# A nanobody against the helical face of a bacterial chemotaxis protein

A glutamate sits in the middle of this site on a bacterial chemotaxis protein, with more acidic residues to one side and a tyrosine and a leucine close by. The binder, a 119-residue nanobody, therefore faces helices that offer both negative charge and greasy surface. All structures and outcomes here come from structure prediction rather than measurement, and real binding may differ.

Target sequence: MVTEHRNELNERIDKIEAAYEYMLAYAAQGIESSVGTTQGQEVTAFLHDIETALDGLAGVVTAVAEAKNAEVVDTYRSFIDALETDALKTLGAVRLVLAQGSISSLLIDNLNASIHLRALLTDLFVFDEALK

Starting nanobody: QVQLVESGGGLVQAGGSLRLSCAASGYIYKFGLNGWYRQAPGKERELVAGISTKSSAAYYADSVKGRFTISRDNAKNTVYLQMNSLKPEDTAVYYCAAVQLRYGFQQYWGQGTQVTVSS

Computed backbone of the complex, before any changes:
């Protein structure tokens, strides 16, 4: 159903947004080591939320486009392909960070500045507004 | 554009309290993260507290945890910082800031309000 696909997309966008908001705060706190800290547990959980939200994301986006108007989904194909690429690059960066033994505020600051994460968020926001 | 205006600063004795207010001229729910930063003379600007729109979670610098509380009033387009048990080390210019994720990752800053804590 159209509503089910839109709800799924909204939930994924909300997860990515909430994680990014937390990571902005984490980056600003001057944390040198995440090991054994509540903040480290939280940032790790939010990074995993991003991983979950990215899984199959292009498929969810495609399903929303098809439900809205299947005849014009090919018009959106180039955009959806770009979104999928941005999602894969973001996932790679997130996994690099998750693989570290300690996650500093500086590392998260660099992740937050990553063109891949910001491009992905922009893709999602443009798509969400365009297909309301 | 969006304007942020801080108020509530002033001179207070150690152990005292102040409440800072940050009034926004736009829709405050458009901001992904609202925060209070401070800058003491000769030091870099640092995050004091932040509040997330999506998760409603509040975040605090270790130096202020348990003493400061951030909150939002969406009806008044205002973010507050309740500062209790103030110390001379809290003396700084306090800035309200906001980040709009959905509208090009725009960051907005207020002009700052001076907080001076005397011993």
């Amino acid at each position: 159903m159209v509503t089910e696909h839109r709800n799924e997309l909204n939930e994924r966008i909300d997860k990515i947004e909430a994680a990014y908001e937390y990571m902005l705060a984490y980056a600003a706190q001057g944390i040198e080591s995440s090991v054994g800290t509540t903040q480290g547990q939280e940032v790790t959980a939010f990074l995993h939320d991003i991983e979950t939200a990215l899984d199959g994301l292009a498929g969810v986006v495609t399903a929303v486009a098809e439900a809205k108007n299947a005849e014009v989904v090919d018009t959106y194909r180039s955009f959806i392909d770009a979104l999928e690429t941005d999602a894969l690059k973001t996932l790679g960066a997130v996994r690099l960070v998750l693989a570290q033994g300690s996650i500093s505020s500086l590392l998260i600051d660099n992740l937050n500045a990553s063109i891949h994460l910001r491009a992905l968020l922009t893709d999602l926001f443009v798509f969400d507004e365009a297909l309301k | 554009q969006v304007q942020l205006v801080e108020s509530g600063g002033g001179l207070v004795q150690a152990g005292g309290s102040l409440r800072l207010s940050c009034a926004a001229s736009g829709y405050i729910y458009k901001f992904g993260l609202n925060g209070w930063y401070r800058q003491a003379p000769g030091k870099e600007r640092e995050l004091v507290a932040g509040i997330s729109t999506k998760s409603s979670a509040a975040y605090y610098a270790d130096s202020v945890k348990g003493r400061f509380t951030i909150s939002r009033d969406n009806a008044k387009n205002t973010v507050y910082l309740q500062m209790n048990s103030l110390k001379p080390e809290d003396t700084a210019v306090y800035y309200c800031a906001a980040v709009q994720l959905r509208y090009g990752f725009q960051q907005y800053w207020g002009q700052g309000t001076q907080v001076t804590v005397s011993s």

Numbering runs sequentially along each chain and follows no antibody scheme. The central glutamate is the target's Glu21, met at the start by the binder's CDR2 residues Ser52, Thr53 and Lys54. From CDR3, Arg102 pairs with the target's Glu17 and Asp128, while Leu101 and Phe105 lie against its Tyr20. Each step applies substitutions to the incumbent, the best design so far, and is judged against it.

## Step 1: Leu33 to Thr

Changing the binder's Leu33 to Thr, in CDR1, leaves predicted stability about the same. Leucine rests against the target's Leu24, whereas threonine hydrogen-bonds to its Glu21. A polar contact seems to make up for a hydrophobic one, and the starting design remains the incumbent.

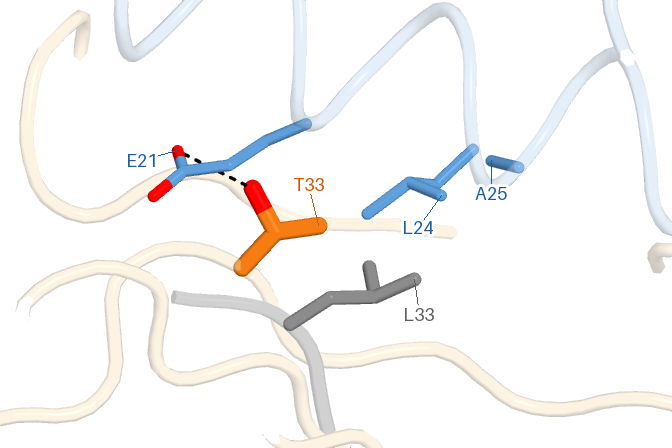
Leu33 to Thr beside the target's Glu21, Leu24 and Ala25, with the old side chain gray, the new one orange and target residues blue. Dashes in these pictures mark polar contacts in a single prediction; only those that persist from model to model count as bonds in the text.

## Step 2: Tyr59 to Trp

Tyr59 to Trp, in the binder's CDR2, makes no appreciable difference to the modelled complex. The larger ring keeps the target's Tyr22 and exchanges its Ala25 for Phe46. Either aromatic side chain appears to find enough surface here, and Tyr59 stays.

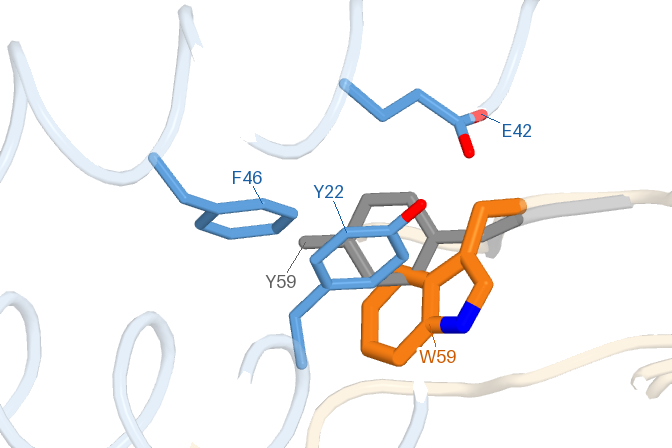
Tyr59 to Trp near the target's Tyr22, Glu42 and Phe46, with the old binder superimposed on the new pose.

## Step 3: Lys54 to Trp, Tyr59 to Pro, Phe105 to Val

Together, the binder substitutions Lys54 to Trp, Tyr59 to Pro and Phe105 to Val are predicted to destabilize the complex severely. The nanobody can no longer be placed reliably. Tryptophan cannot replace the lysine's salt bridges to the target's Asp14 and Glu17, proline may distort the CDR2 strand, and valine has less reach toward the target's Tyr20. Any of these could be responsible, and none is kept.

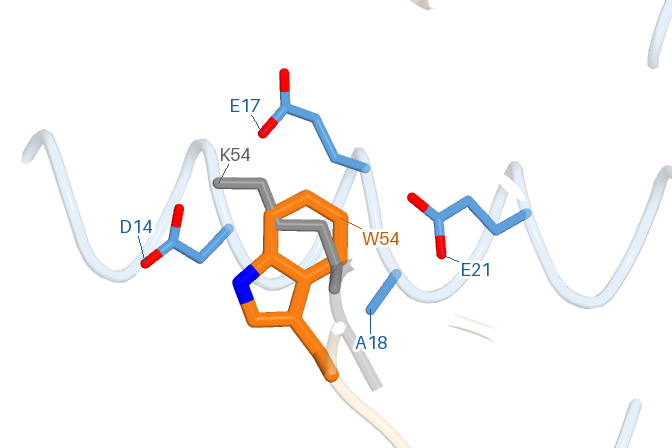
Lys54 to Trp, shown with the target's Asp14, Glu17, Ala18 and Glu21.

## Step 4: Gly32 to Ala, Tyr59 to Phe, Phe105 to Met

Predicted stability holds level when the binder takes Gly32 to Ala, Tyr59 to Phe and Phe105 to Met. Alanine firms up a glancing contact with the target's Glu21, and phenylalanine trades the target's Tyr22 for Gln29. Methionine keeps the target's Arg118 and Leu121 but leaves Tyr20. Small gains and losses may cancel, and the incumbent is unchanged.

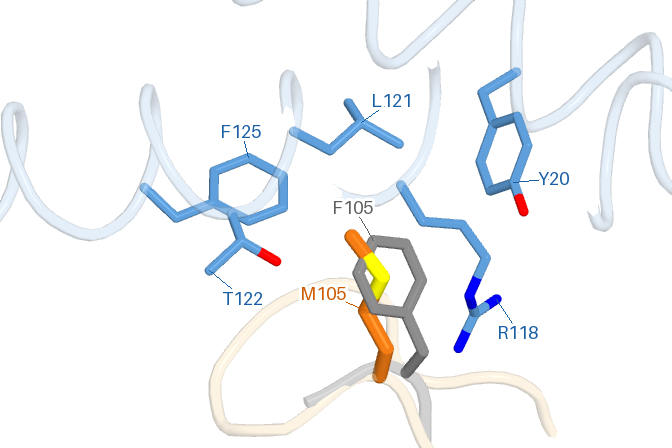
Phe105 to Met among the target's Tyr20, Arg118, Leu121, Thr122 and Phe125.

## Step 5: Phe105 to Leu

Phe105 to Leu, in the binder's CDR3, is predicted to stabilize the complex. Leucine retains the target's Tyr20 and Arg118 and gives up Leu121. Elsewhere, the binder's Leu33 switches from the target's Leu24 to Glu21. In the framework, its Glu44 meets the target's Gly30 and its Arg45 hydrogen-bonds to the backbone of the target's Ala28. The benefit may come from this reseating more than from the leucine's own contacts. This design becomes the incumbent.

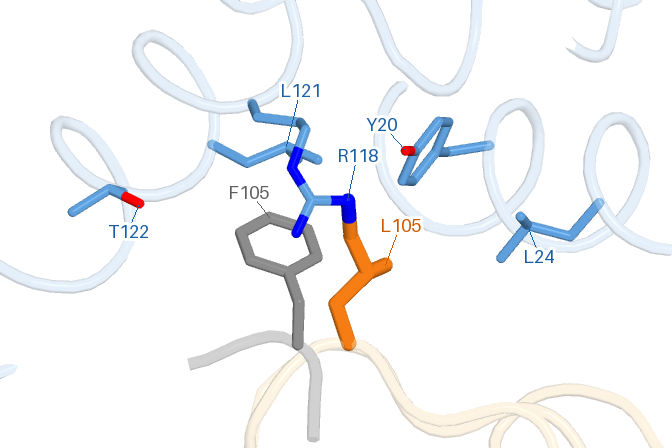
Phe105 to Leu with the target's Tyr20, Leu24, Arg118, Leu121 and Thr122.

## Step 6: Val99 to Met

Replacing the binder's Val99 with Met is predicted to destabilize the complex sharply. This CDR3 valine sits against the target's Glu21 and Leu24, and with methionine no dependable pose emerges. The longer side chain probably lacks room so near the helix. Val99 stays.

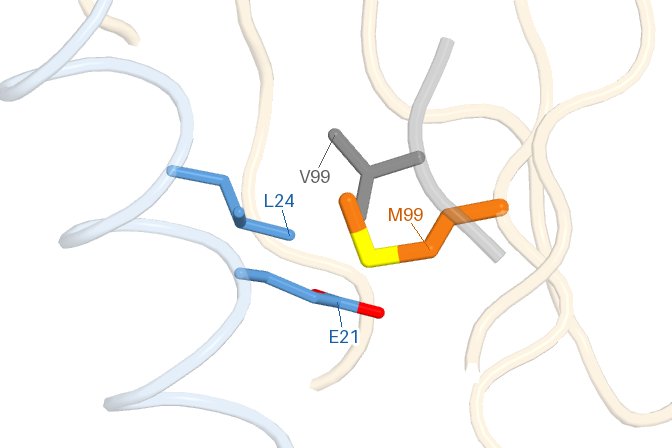
Val99 to Met next to the target's Glu21 and Leu24.

## Step 7: Asn34 to Met, Lys54 to Arg, Leu105 to Phe

A large predicted destabilization follows the binder substitutions Asn34 to Met, Lys54 to Arg and Leu105 to Phe. Position 34 has no consistent target contact either way. Arginine extends the salt bridges from the target's Asp14 and Glu17 to Glu21, and phenylalanine regains its Leu121. Although these look like gains, the nanobody shifts and the binder's Glu44 and Arg45 lose their hold, which may outweigh them. The set is dropped.

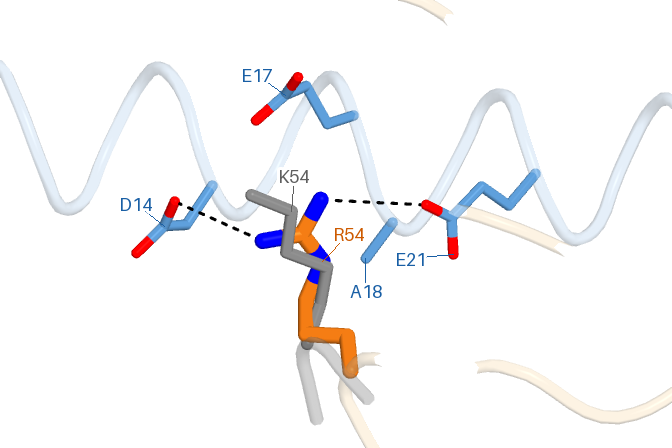
Lys54 to Arg facing the target's Asp14, Glu17, Ala18 and Glu21.

## Step 8: Leu101 to Phe

The binder's Leu101 to Phe, in CDR3, is predicted to destabilize the complex. Leucine spans the target's Glu17, Tyr20, Glu21 and Phe125, while phenylalanine reaches only Leu121 and Phe125 in a shifted pose. The ring seems too bulky to bridge these helices as leucine does, so it is not adopted.

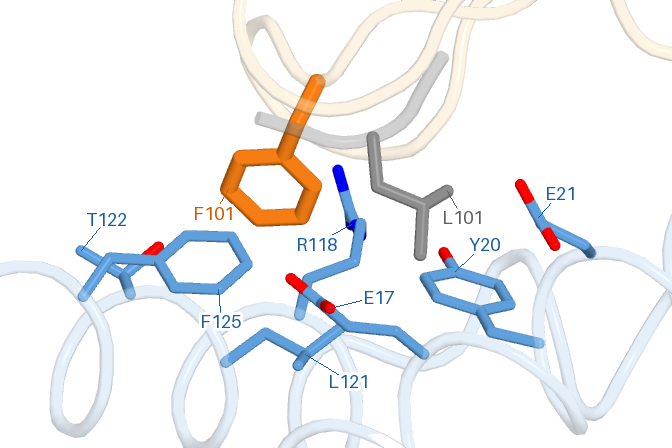
Leu101 to Phe amid the target's Glu17, Tyr20, Glu21, Arg118, Leu121, Thr122 and Phe125.

## Step 9: Arg102 to Tyr

With the binder's Arg102 changed to Tyr, the modelled complex is far less stable. Tyrosine still touches the target's Phe125 but cannot form the salt bridges to Glu17 and Asp128. The binder's Lys30 picks up Glu17, while its Glu44 and Arg45 lose contact. The result suggests that this spot needs a positive charge as well as packing, and Arg102 is retained.

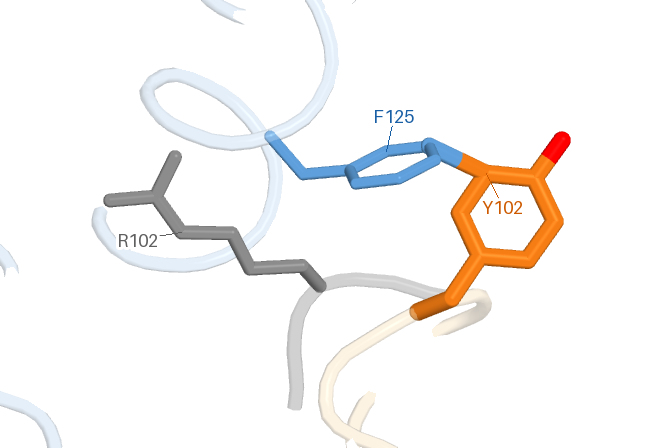
Arg102 to Tyr beside the target's Phe125, with the old binder overlaid on the new pose.

## Step 10: Lys54 to Arg, Leu105 to Phe, Gln107 to Arg

Combining Lys54 to Arg, Leu105 to Phe and Gln107 to Arg in the binder is predicted to destabilize the complex greatly. Arg54 keeps the salt bridges to the target's Asp14 and Glu17, and Phe105 adds its Leu121. Arg107, in CDR3, loses the glutamine's faint touch on the target's Leu24 and Ala28. As in step 7, the pose moves and the binder's Glu44 and Arg45 disengage. Both steps share Arg54 and Phe105, so neither can be singled out. The incumbent stands.

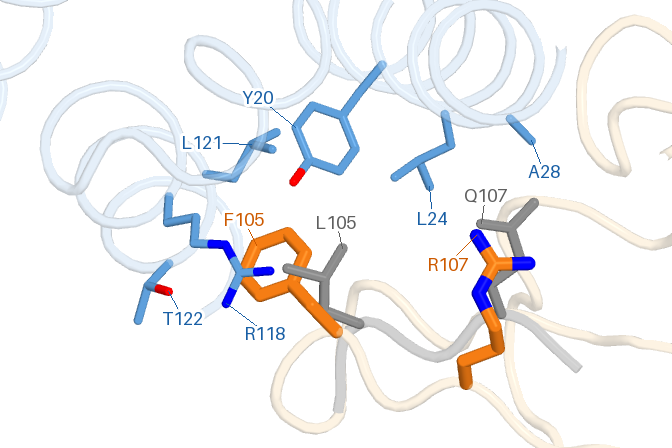
Leu105 to Phe and Gln107 to Arg, with the target's Tyr20, Leu24, Ala28, Arg118, Leu121 and Thr122.

## Step 11: Tyr59 to Ala, Val99 to Thr, Leu101 to Ala

The binder substitutions Tyr59 to Ala, Val99 to Thr and Leu101 to Ala bring a steep fall in predicted stability. Ala59 only grazes the target where tyrosine lay against its Tyr22 and Phe46. Thr99 merely brushes the target's Leu24, and Ala101 keeps only Tyr20. The pose shifts, and the combined loss of hydrophobic surface is the likely cause. All are discarded.

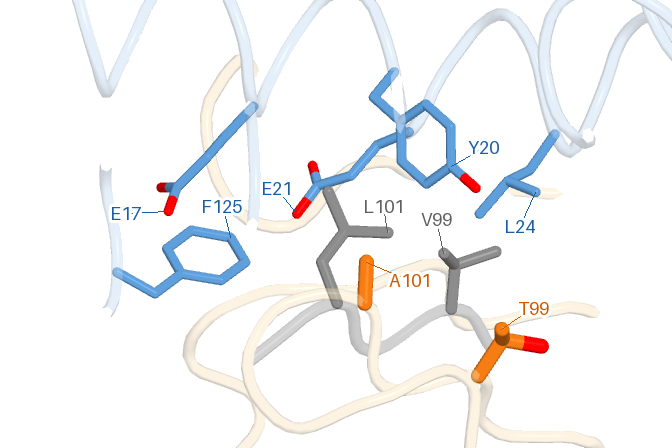
Leu101 to Ala and Val99 to Thr opposite the target's Glu17, Tyr20, Glu21, Leu24 and Phe125.

## Step 12: Leu33 to Thr

Leu33 to Thr, now in a binder carrying Leu105, is predicted to destabilize the complex heavily. Leucine lies against the target's Glu21 in this incumbent, and the threonine variant has no trustworthy placement. The same substitution is neutral in step 1, so its effect apparently depends on how the nanobody is seated. Leu33 stays.

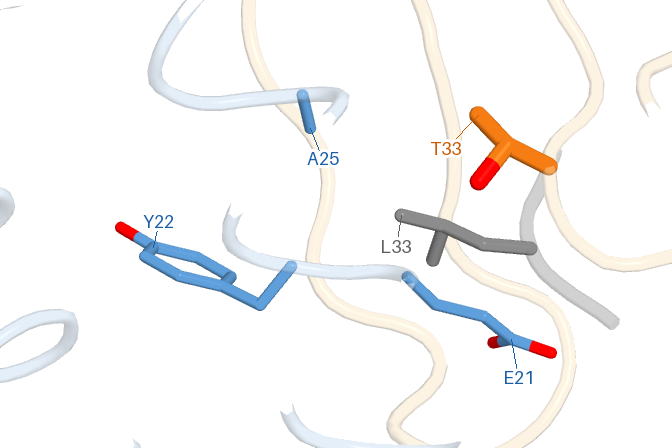
Leu33 to Thr with the target's Glu21, Tyr22 and Ala25.

## Step 13: Gly32 to Val

Predicted stability drops far when the binder's Gly32 becomes Val. Both residues only skim the target's Glu21, so the local contacts do not explain it. Farther off, the binder's Arg45 loses its hydrogen bonds and its Tyr59 leaves the target's Phe46. A branched side chain may strain CDR1 where the smaller alanine of step 4 apparently does not. Glycine is kept.

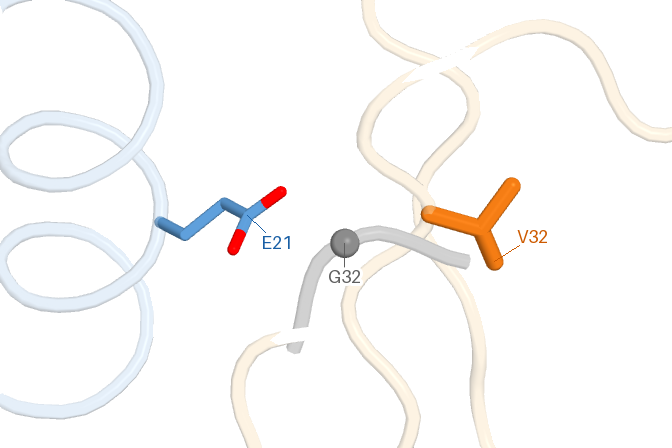
Gly32 to Val near the target's Glu21.

## Step 14: Leu33 to Ser, Arg102 to Gly, Leu105 to Asn

Leu33 to Ser, Arg102 to Gly and Leu105 to Asn in the binder are jointly predicted to destabilize the complex by a wide margin. The nanobody takes a different pose. Serine still meets the target's Glu21, and Asn105 makes a backbone hydrogen bond with its Tyr20 but leaves Arg118. Glycine forfeits the salt bridges to the target's Glu17 and Asp128. That echoes step 9, though the other changes may share the blame. Nothing is carried forward.

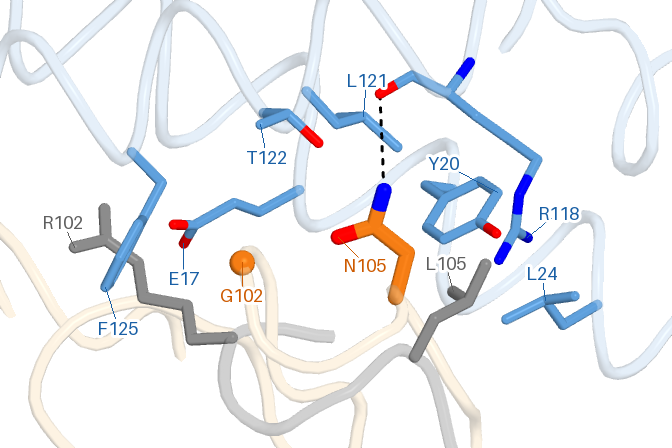
Leu105 to Asn and Arg102 to Gly, with the target's Glu17, Tyr20, Leu24, Arg118, Leu121, Thr122 and Phe125.

## Step 15: Leu101 to Ile

Changing the binder's Leu101 to Ile is predicted to stabilize the complex. Isoleucine keeps the target's Glu17, Tyr20, Glu21 and Phe125 and adds Leu121, although the binder's Leu105 slips off Tyr20. With the same volume branched differently, it seems to fit between the helices better than leucine or phenylalanine. The Ile101 design is the new incumbent.

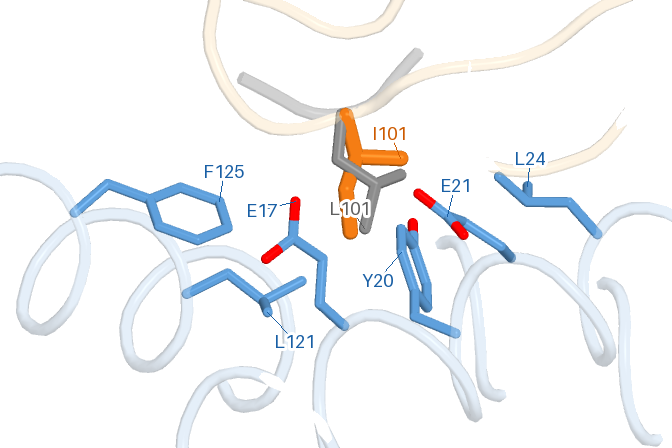
Leu101 to Ile among the target's Glu17, Tyr20, Glu21, Leu24, Leu121 and Phe125.

## Step 16: Phe31 to Ser, Leu33 to Val, Ala57 to Val

The binder substitutions Phe31 to Ser, Leu33 to Val and Ala57 to Val are predicted to destabilize the complex strongly. Each adds contact with the target: Ser31 hydrogen-bonds to Glu17, Val33 adds Leu24, and Val57 reaches Tyr22 and Phe46. However, the pose shifts and the binder's framework Tyr37 leaves the target's Ala25, Ala28 and Gln29. The contacts alone do not account for so large a loss. The incumbent holds.

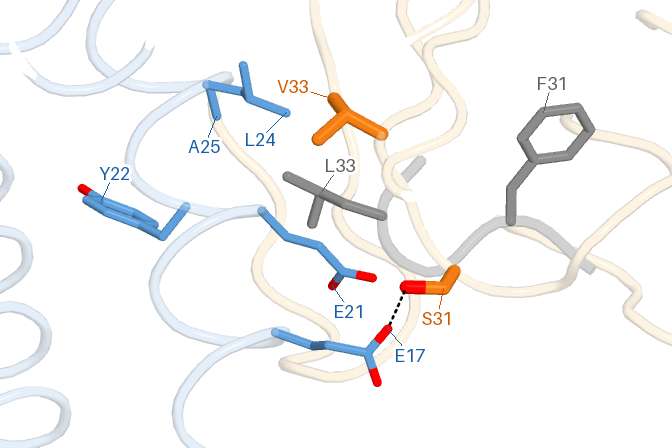
Leu33 to Val and Phe31 to Ser beside the target's Glu17, Glu21, Tyr22, Leu24 and Ala25.

## Step 17: Ser52 to Val, Ala57 to Val, Leu105 to Phe

The binder substitutions Ser52 to Val, Ala57 to Val and Leu105 to Phe are predicted to stabilize the complex. In CDR2, Val52 meets the target's Glu21 and Val57 its Tyr22, where the incumbent's residues make no lasting contact. Phe105 engages the target's Tyr20 and Arg118, whereas leucine only grazes Leu24. The pose shifts, bringing the binder's Leu33 onto the target's Leu24 and Ala25 and letting the backbone of its Thr53 hydrogen-bond to Glu21.

Broader hydrophobic coverage plausibly explains the gain, but the credit belongs to the set, since Val57 and Phe105 also appear in destabilized variants. All three enter the incumbent.

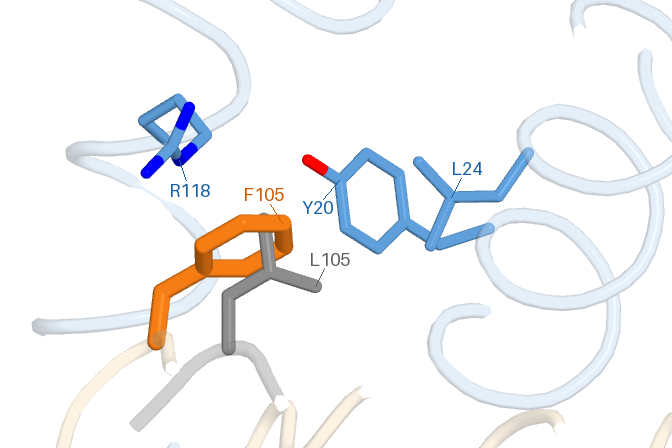
Leu105 to Phe against the target's Tyr20, Leu24 and Arg118.

## Step 18: Ile101 to Val

Ile101 to Val in the binder is predicted to destabilize the complex. Valine keeps the target's Tyr20 and Phe125 but loses Glu21 and Leu24. One carbon shorter, it probably underfills a space that isoleucine suits. Ile101 stays.

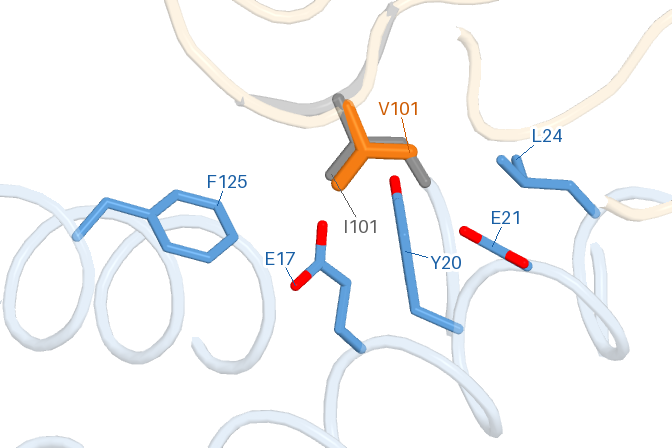
Ile101 to Val with the target's Glu17, Tyr20, Glu21, Leu24 and Phe125.

## The final design and what the target wants

The best design comes from step 17 and is predicted to form a far more stable complex than the start, with a confidently modelled interface. It carries Ser52 to Val, Ala57 to Val and Leu101 to Ile, while position 105 has returned to Phe.

Final nanobody: QVQLVESGGGLVQAGGSLRLSCAASGYIYKFGLNGWYRQAPGKERELVAGIVTKSSVAYYADSVKGRFTISRDNAKNTVYLQMNSLKPEDTAVYYCAAVQIRYGFQQYWGQGTQVTVSS

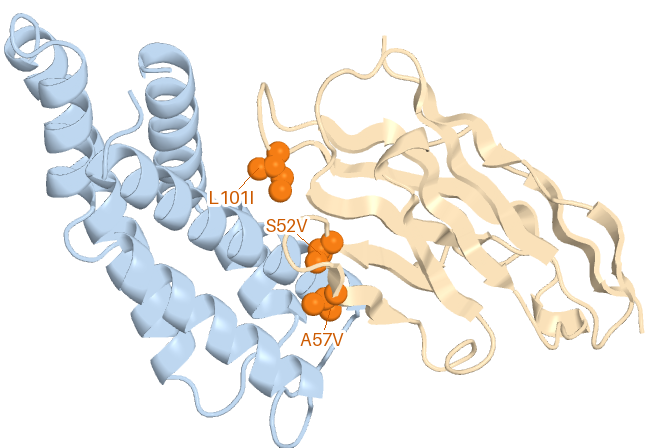
The final complex, with the target pale blue, the binder pale orange and side chains that differ from the start as orange spheres.

The predictions favor positive charge facing the target's acidic patch. The binder's Arg102 pairs with the target's Glu17 and Asp128, and its Lys54 with Asp14 and Glu17, though Lys54 is never varied alone. Beside them, binder position 101 favors a medium, branched hydrophobic side chain between the target's Tyr20 and Phe125. Isoleucine does best, with phenylalanine apparently too large and valine too small.

Around the target's Glu21, the favored design offers backbone hydrogen bonds from Thr53 and Lys54 and packing from Val52. The binder's Leu33, Val57 and aromatic residue 59 cover the same helix from the target's Tyr22 to Gln29. Binder position 105 suits Leu or Phe near the target's Tyr20 and Arg118, depending on the rest of the design.

The predictions argue against removing the charge at binder position 102, placing Met at 99 or Val at 32, and stripping several hydrophobic side chains at once. They also caution against polar residues at 33, and against trusting a new local contact when the whole nanobody moves to make it.